Student: What surface of the target does this binder cover?

Tutor: The target is proline racemase, and the binder, a nanobody, lies across a face of beta strands and reaches both ends of the target chain. All the structures and outcomes we discuss are computed predictions, so real binding may differ.

Student: Here are the sequences, each numbered sequentially rather than by an antibody scheme.

Target: MIYDAENTFLWQKDVASVGTGGIDSDVVYLGKGDAVQPLWLAVTVSAPLSDDATVTVETSEKETMAGKKTLGTFTLAKGERKLAAKLPVGVLGYVRVHVAAASGTLGAAKMNAVLVLDTDL

Starting binder: QVQLVESGGGLVRTGGSLRLSCAASGSGYMILKVKWYRQAPGLQREWIATIRMFGSTEYASSVEGRFTGSRENEETVYLYLNNLEPEDTAVYYCEVRLARARRSYWGQGTQVTVSS

A model of the two together, with the target as the first chain:
Amino acid sequence: MIYDAENTFLWQKDVASVGTGGIDSDVVYLGKGDAVQPLWLAVTVSAPLSDDATVTVETSEKETMAGKKTLGTFTLAKGERKLAAKLPVGVLGYVRVHVAAASGTLGAAKMNAVLVLDTDL
Amino acid sequence: QVQLVESGGGLVRTGGSLRLSCAASGSGYMILKVKWYRQAPGLQREWIATIRMFGSTEYASSVEGRFTGSRENEETVYLYLNNLEPEDTAVYYCEVRLARARRSYWGQGTQVTVSS
Repeated sequence: MIYDAENTFLWQKDVASVGTGGIDSDVVYLGKGDAVQPLWLAVTVSAPLSDDATVTVETSEKETMAGKKTLGTFTLAKGERKLAAKLPVGVLGYVRVHVAAASGTLGAAKMNAVLVLDTDL
Repeated sequence: QVQLVESGGGLVRTGGSLRLSCAASGSGYMILKVKWYRQAPGLQREWIATIRMFGSTEYASSVEGRFTGSRENEETVYLYLNNLEPEDTAVYYCEVRLARARRSYWGQGTQVTVSS
């Protein structure tokens, strides 16, 4: 069961200078294959972003993320403060998110990105 | 550790308004869901509202139209109590579900007293 900081990609991450090159989150180990219950990616920001944020879910068999594959990409639109998306299928063991601005920078905000088991969001 | 604080209770006349707050303080928590309950003396605790971060806000029929929940930020949720009646007199509690927690957290309650 996922229940603590082990399910956290980003926590209070300052994203003010995040541009098109983006940043990588912490790596979370989920094990190979899909969870019995769906997991949800929940993303929030402390202030509206200056640009769209692309949140890309990546997976690898290795904690280093070597040989990573993209599972899915989601957009937290400029001006919005929250995004929830079902975690894509195909997890190879380790997972992280890569967060990038669409064209400029994300602006003054702090970002949380977490996995949530509770389906009544 | 999570410190969950309800506040905003008090004494108000019939027809008056109060704003209750439910805040999770400490190491920067993310509230996913808040349920508000109230308990009048001698009665069972009654669910009155559910405020979700991503989904809809729901109300018990006894308060719908008079009470409004709103999310201030990741750490604070408000419940606006309008057109209060003596029957609304109770201790009001929030139960908070946090993003990284295995369980819900309860506050100690805030007293609302509505006089005629």

Which parts meet at the start?

Tutor: In the binder's three recognition loops, M30 of CDR1 and R100 of CDR3 both rest on the target's W11, while F54 of CDR2 lies against the strand from target K82 to A84. The binder's K33, R52 and R97 form salt bridges with an acidic patch, the target's D118 and D120. Each round is compared with the working design, the best binder so far.

Student: What happens in the first round, with M30Q/F54Q?

Tutor: The pair is predicted to be severely damaging. M30 touches the target's W11, T44 and N112, and F54 its A42, K82, L83, A84 and L121. With two glutamines, the model cannot place the binder reliably. Polar amides probably suit this largely nonpolar surface poorly, though neither edit can be blamed separately.

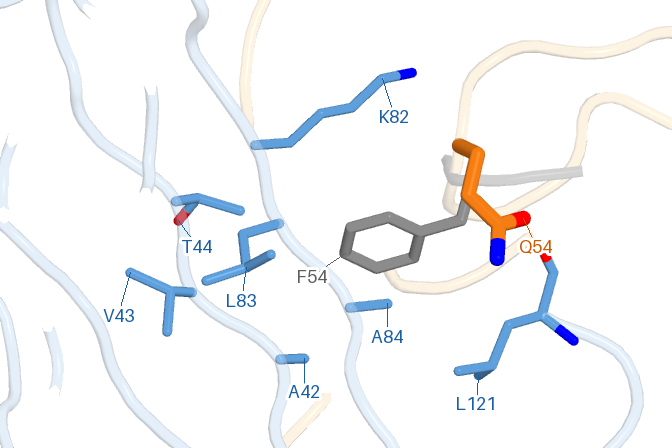
F54Q, laid onto the earlier pose near target A42, L83 and L121, with the old side chain gray, the new one orange and target residues blue. Each close-up shows one of several predicted models, with close polar atoms joined by dashes; the discussion ignores those that don't recur across predictions.

Student: What about R102L, in CDR3?

Tutor: That is a poorer predicted binder. Arginine lies against the target's Y3, whereas the leucine variant has no dependable placement. An aromatic ring can interact favorably with arginine's flat, charged tip, which may be what leucine lacks.

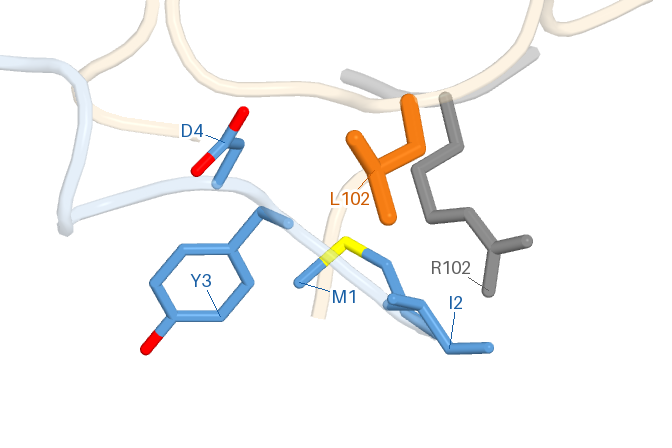
R102L beside target M1, I2, Y3 and D4.

Student: And R100G, in the same loop?

Tutor: By the model, it is far less likely to bind. R100 covers the target's W11 and V114, and with glycine no convincing complex emerges. Removing the side chain presumably sacrifices that packing and may also loosen the loop.

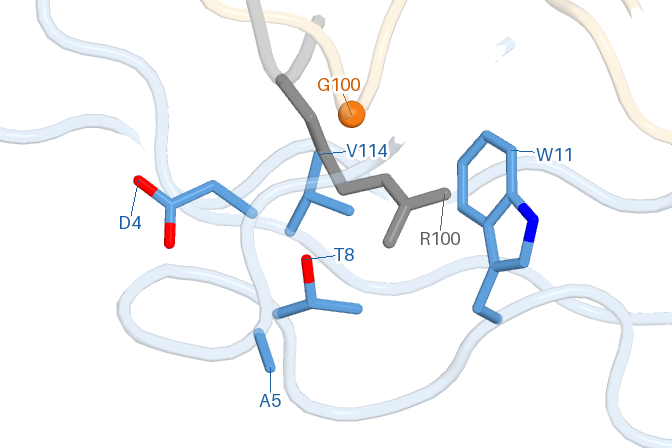
R100G with target T8, W11 and V114.

Student: How does R102H fare?

Tutor: It is predicted to diminish binding. The binder's position becomes uncertain, so I cannot say whether histidine reaches the target's Y3 as arginine does. Histidine and leucine are both shorter and usually uncharged, suggesting that reach or charge matters here.

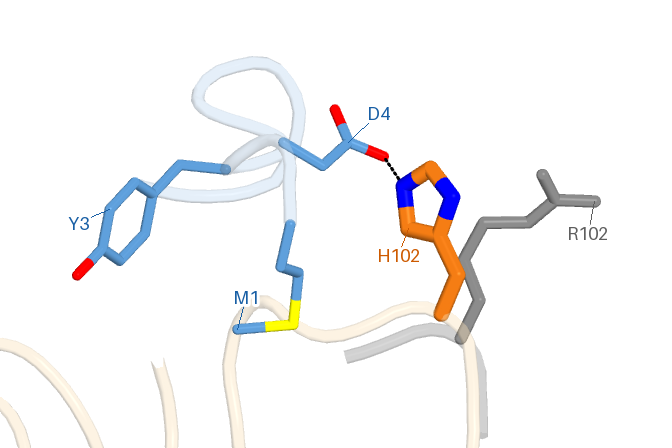
R102H near target M1, Y3 and D4.

Student: What does Y29L do in CDR1?

Tutor: It is predicted to be advantageous and enters the working design. Tyrosine only grazes the target's W11, and leucine only grazes its N112. Elsewhere, binder L32 gains packing on target D120, R97 gains a salt bridge to it, and K33 hydrogen bonds to the backbone of target T119. Meanwhile K33 and R52 lose their bridges to D120, and F54 loses its backbone hydrogen bond with target L121. The benefit may be indirect, as these exchanges do not clearly explain it.

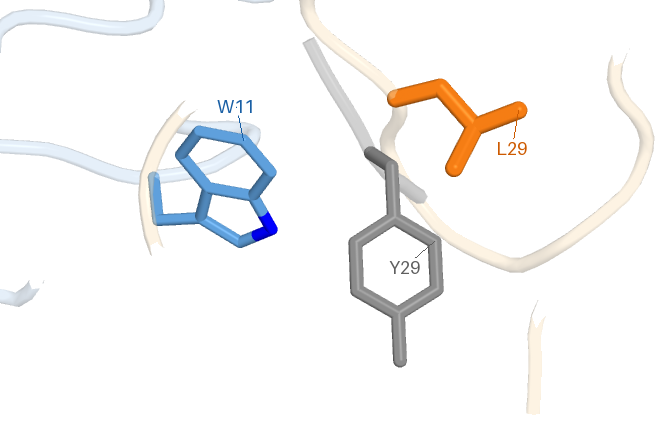
Y29L next to target W11.

Student: What follows from F54L/A99P?

Tutor: A much poorer predicted binder. In the working design, F54 rests on target K82, L83, A84 and L121, while A99 in CDR3 just brushes target V114. The variant finds no clear seat. Leucine may fill less space, or proline may distort the loop, and this round cannot separate the two.

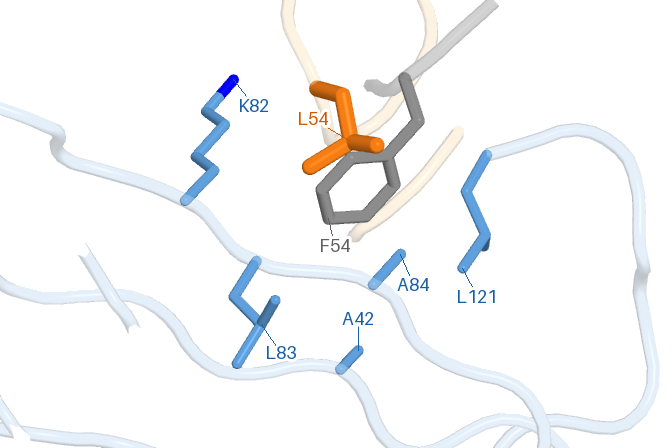
F54L among target A42, K82, L83, A84 and L121.

Student: How about G28Q/R100K?

Tutor: The model makes this less likely to bind. In CDR1, Q28 packs against target W11, which glycine hardly reaches, and framework E74 gains a hydrogen bond to target T44. K100 keeps arginine's hydrogen bond to target T8 but loses the packing on W11. Charge alone may be insufficient there, although G28Q could also be responsible.

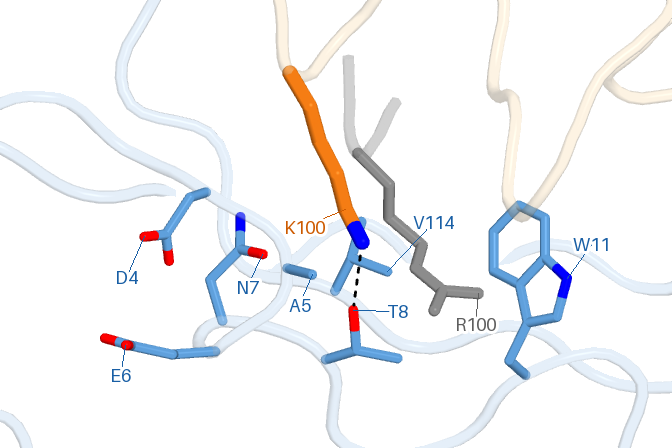
R100K with target T8, W11 and V114.

Student: And M30L/F54D together?

Tutor: They are predicted to diminish binding sharply. M30 spans target W11, A42, T44 and V114, and F54 covers the patch around target L83, but the variant cannot be positioned with confidence. Burying aspartate's charge is probably costly, and branched leucine may fit differently from flexible methionine.

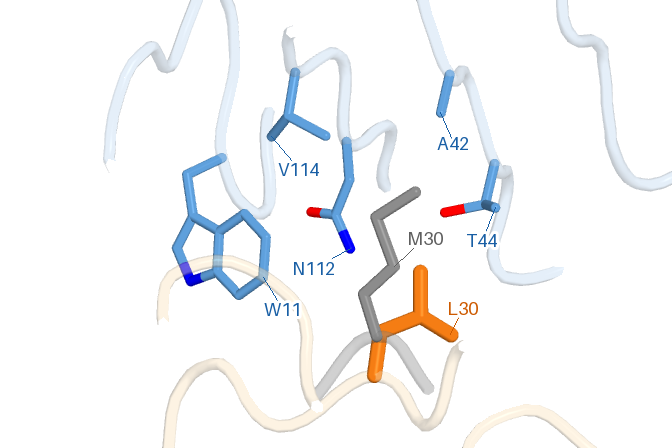
M30L, laid onto the earlier pose, with target W11, A42, T44 and V114.

Student: What does M30S do by itself?

Tutor: It is predicted to be very damaging. Methionine's packing across target W11, A42, T44 and V114 gives way to an ill-defined complex. This isolates position 30, and suggests that a small polar side chain cannot stand in for a long nonpolar one.

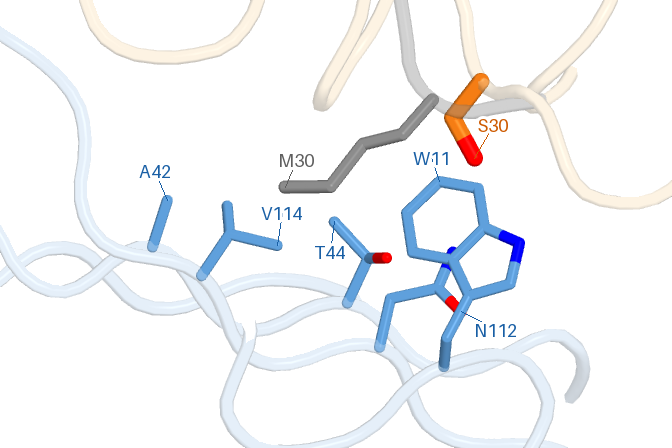
M30S, overlaid on the earlier pose, near target W11, T44 and V114.

Student: What is the outcome for F54W?

Tutor: The variant is much less likely to bind, by the model. Phenylalanine fits against target K82, L83, A84 and L121, while tryptophan leaves the docking unresolved. Being aromatic is apparently not enough, and the double ring may be too bulky.

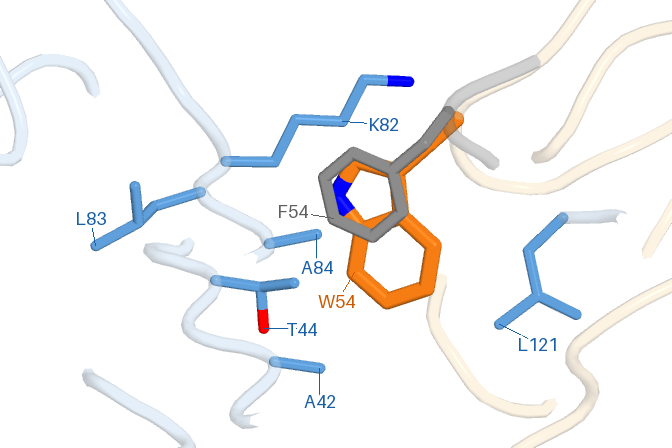
F54W with target K82, L83, A84 and L121.

Student: And A101L, in CDR3?

Tutor: That gives a far poorer predicted binder. Alanine has no consistent contact with the target, yet with leucine there is no trustworthy arrangement. The contacts do not explain this, though extra bulk might disturb the loop that presents R100.

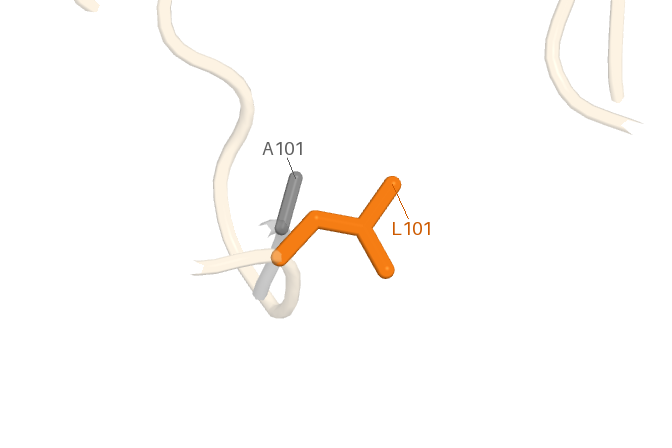
A101L, with no target residue close enough to be drawn.

Student: How does R100S compare with the working design?

Tutor: It is predicted to diminish binding greatly. Arginine hydrogen bonds to target T8 and leans on W11, and the serine variant has no reliable pose. Serine can form hydrogen bonds too, but it is probably too short to do both jobs.

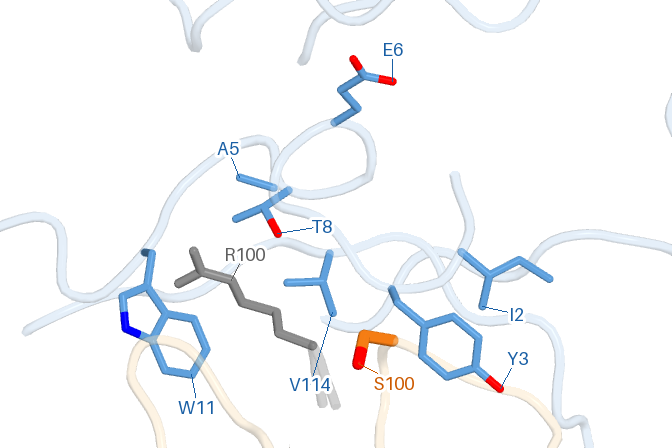
R100S near target Y3, T8, W11 and V114.

Student: What about M53I/R97K, in CDR2 and CDR3?

Tutor: This is a better predicted binder, and both edits join Y29L in the working design. I53 loses methionine's contact with target T44 but retains the backbone hydrogen bond to target K82. K97 preserves the salt bridge to target D120 and also packs against that residue. Lysine may fit the acidic patch more closely, but the gain belongs to the pair.

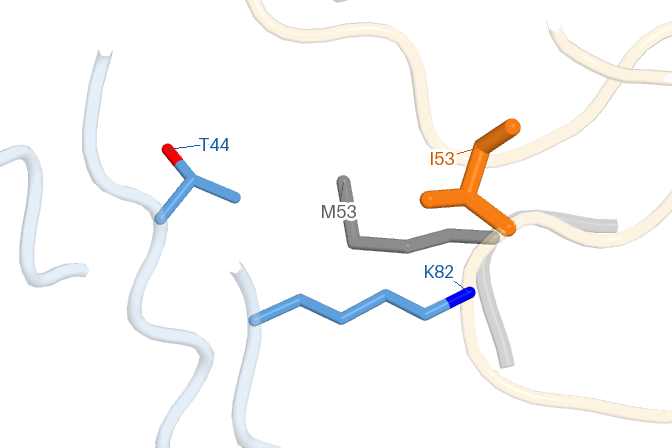
M53I beside target T44 and K82.

Student: What does F54L do alone, on this background?

Tutor: It is predicted to be damaging. Phenylalanine here contacts target A42, T44, K82, L83, A84 and L121, and leucine keeps only K82, A84 and L121. Both are hydrophobic, so the broad, flat ring seems to matter for spanning the patch.

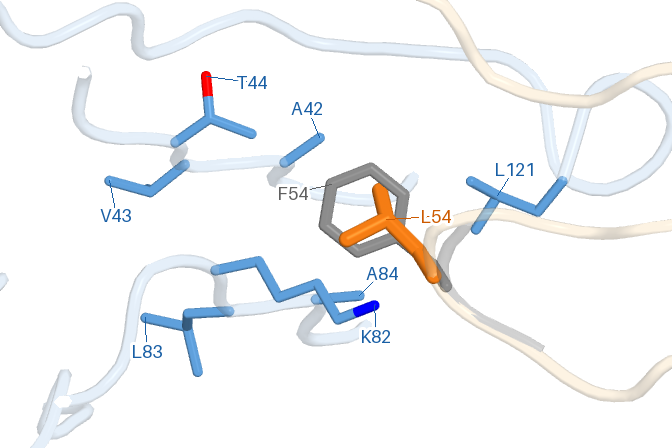
F54L with target A42, T44, K82, L83, A84 and L121.

Student: And R100V?

Tutor: Binding becomes far less likely, by the model. Arginine bonds to target T8 and lies over W11 and V114, whereas valine leaves the binder without a credible position. A short nonpolar branch apparently cannot replace a long chain with a hydrogen-bonding tip.

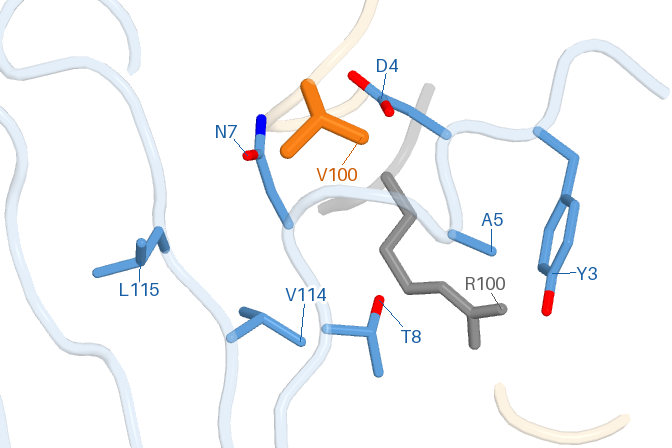
R100V, laid onto the earlier pose, near target Y3, T8 and V114.

Student: What comes of G55L, in CDR2?

Tutor: It is predicted to boost binding, so the working design takes it on. Glycine makes no lasting contact at this stage, while leucine packs against the target's terminal L121. The added hydrophobic contact, right beside binder F54, plausibly accounts for the gain.

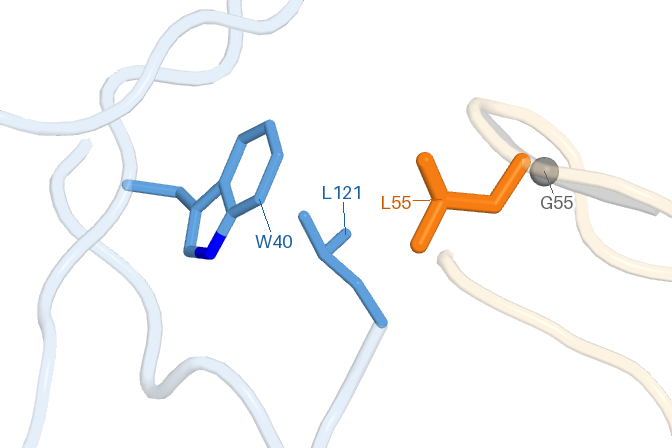
G55L beside target W40 and L121.

Student: How does Y105F, in CDR3, turn out?

Tutor: It is predicted to be tolerated, with essentially no change, and the working design keeps tyrosine. Y105 touches target M1, and phenylalanine loses that contact while binder R100 picks up target A5. Either the changes offset each other or the M1 contact contributes little.

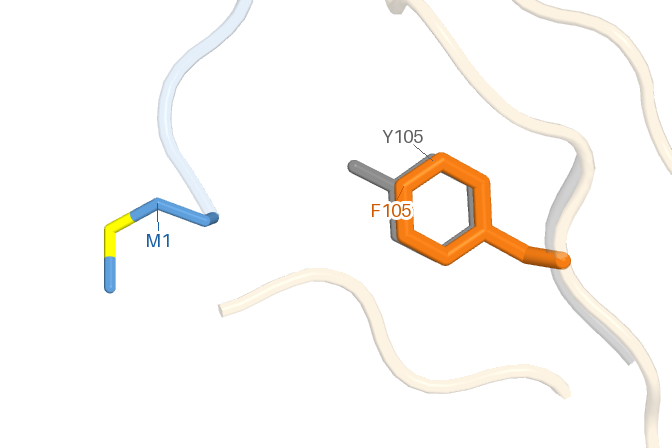
Y105F near target M1.

Student: And G28I/F54I?

Tutor: That combination is predicted to be highly damaging, and the binder shifts. I28 packs on target W11 and Q12, which glycine merely skims. I54 keeps target A84 and L121, adding W40 and a backbone hydrogen bond to L121, but gives up A42, T44, K82 and L83. Binder K33 and R52 regain salt bridges to target D120, while L32 and K33 stop packing on it and K33 loses its bond to target T119. The new contacts seem not to repay the lost ones, though neither edit is isolated.

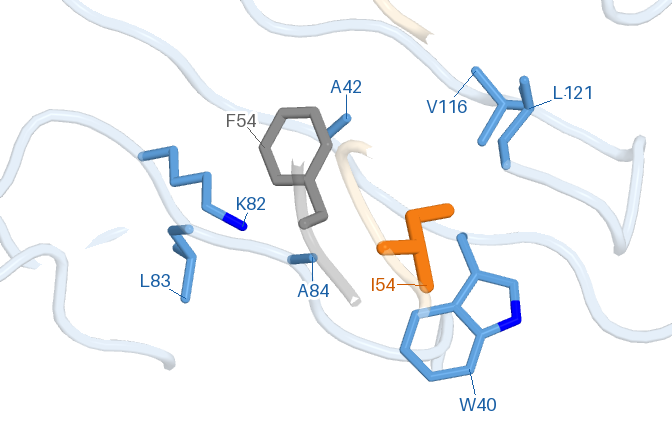
F54I among target W40, A42, K82, L83, A84 and L121.

Student: Which design is best overall?

Tutor: The one carrying Y29L/M53I/G55L/R97K. It is a far better predicted binder than the start, although the modelled interface is only moderately confident.

Final binder: QVQLVESGGGLVRTGGSLRLSCAASGSGLMILKVKWYRQAPGLQREWIATIRIFLSTEYASSVEGRFTGSRENEETVYLYLNNLEPEDTAVYYCEVKLARARRSYWGQGTQVTVSS

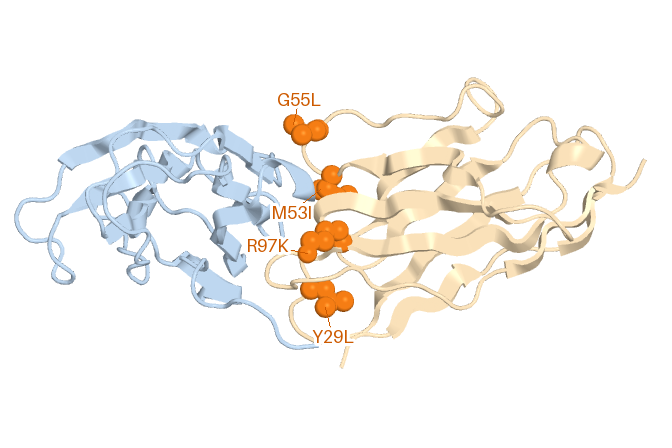
The whole final complex, with the target pale blue, the binder pale orange and side chains that differ from the start as orange spheres.

Student: So what does this target want from a binder?

Tutor: The predictions favor well-fitted nonpolar side chains on the strand face. That means methionine at binder position 30, over target W11, A42, T44 and V114, and phenylalanine at 54, reaching from target A42 to L83 and L121. Leucine at 55 adds packing on L121, and leucine is preferred to tyrosine at 29, for unclear reasons.

Around that core, they favor arginine at 100, which combines packing on target W11 and V114 with a hydrogen bond to T8. Binder L32, K33 and K97 meet the target's D120, where positive charge appears suitable, and position 53 holds target K82 through a backbone hydrogen bond.

The predictions argue against serine at 30, leucine or tryptophan at 54, short side chains at 100, and leucine or histidine in place of R102. They also favor keeping 101 small, even though alanine there makes no steady contact with the target.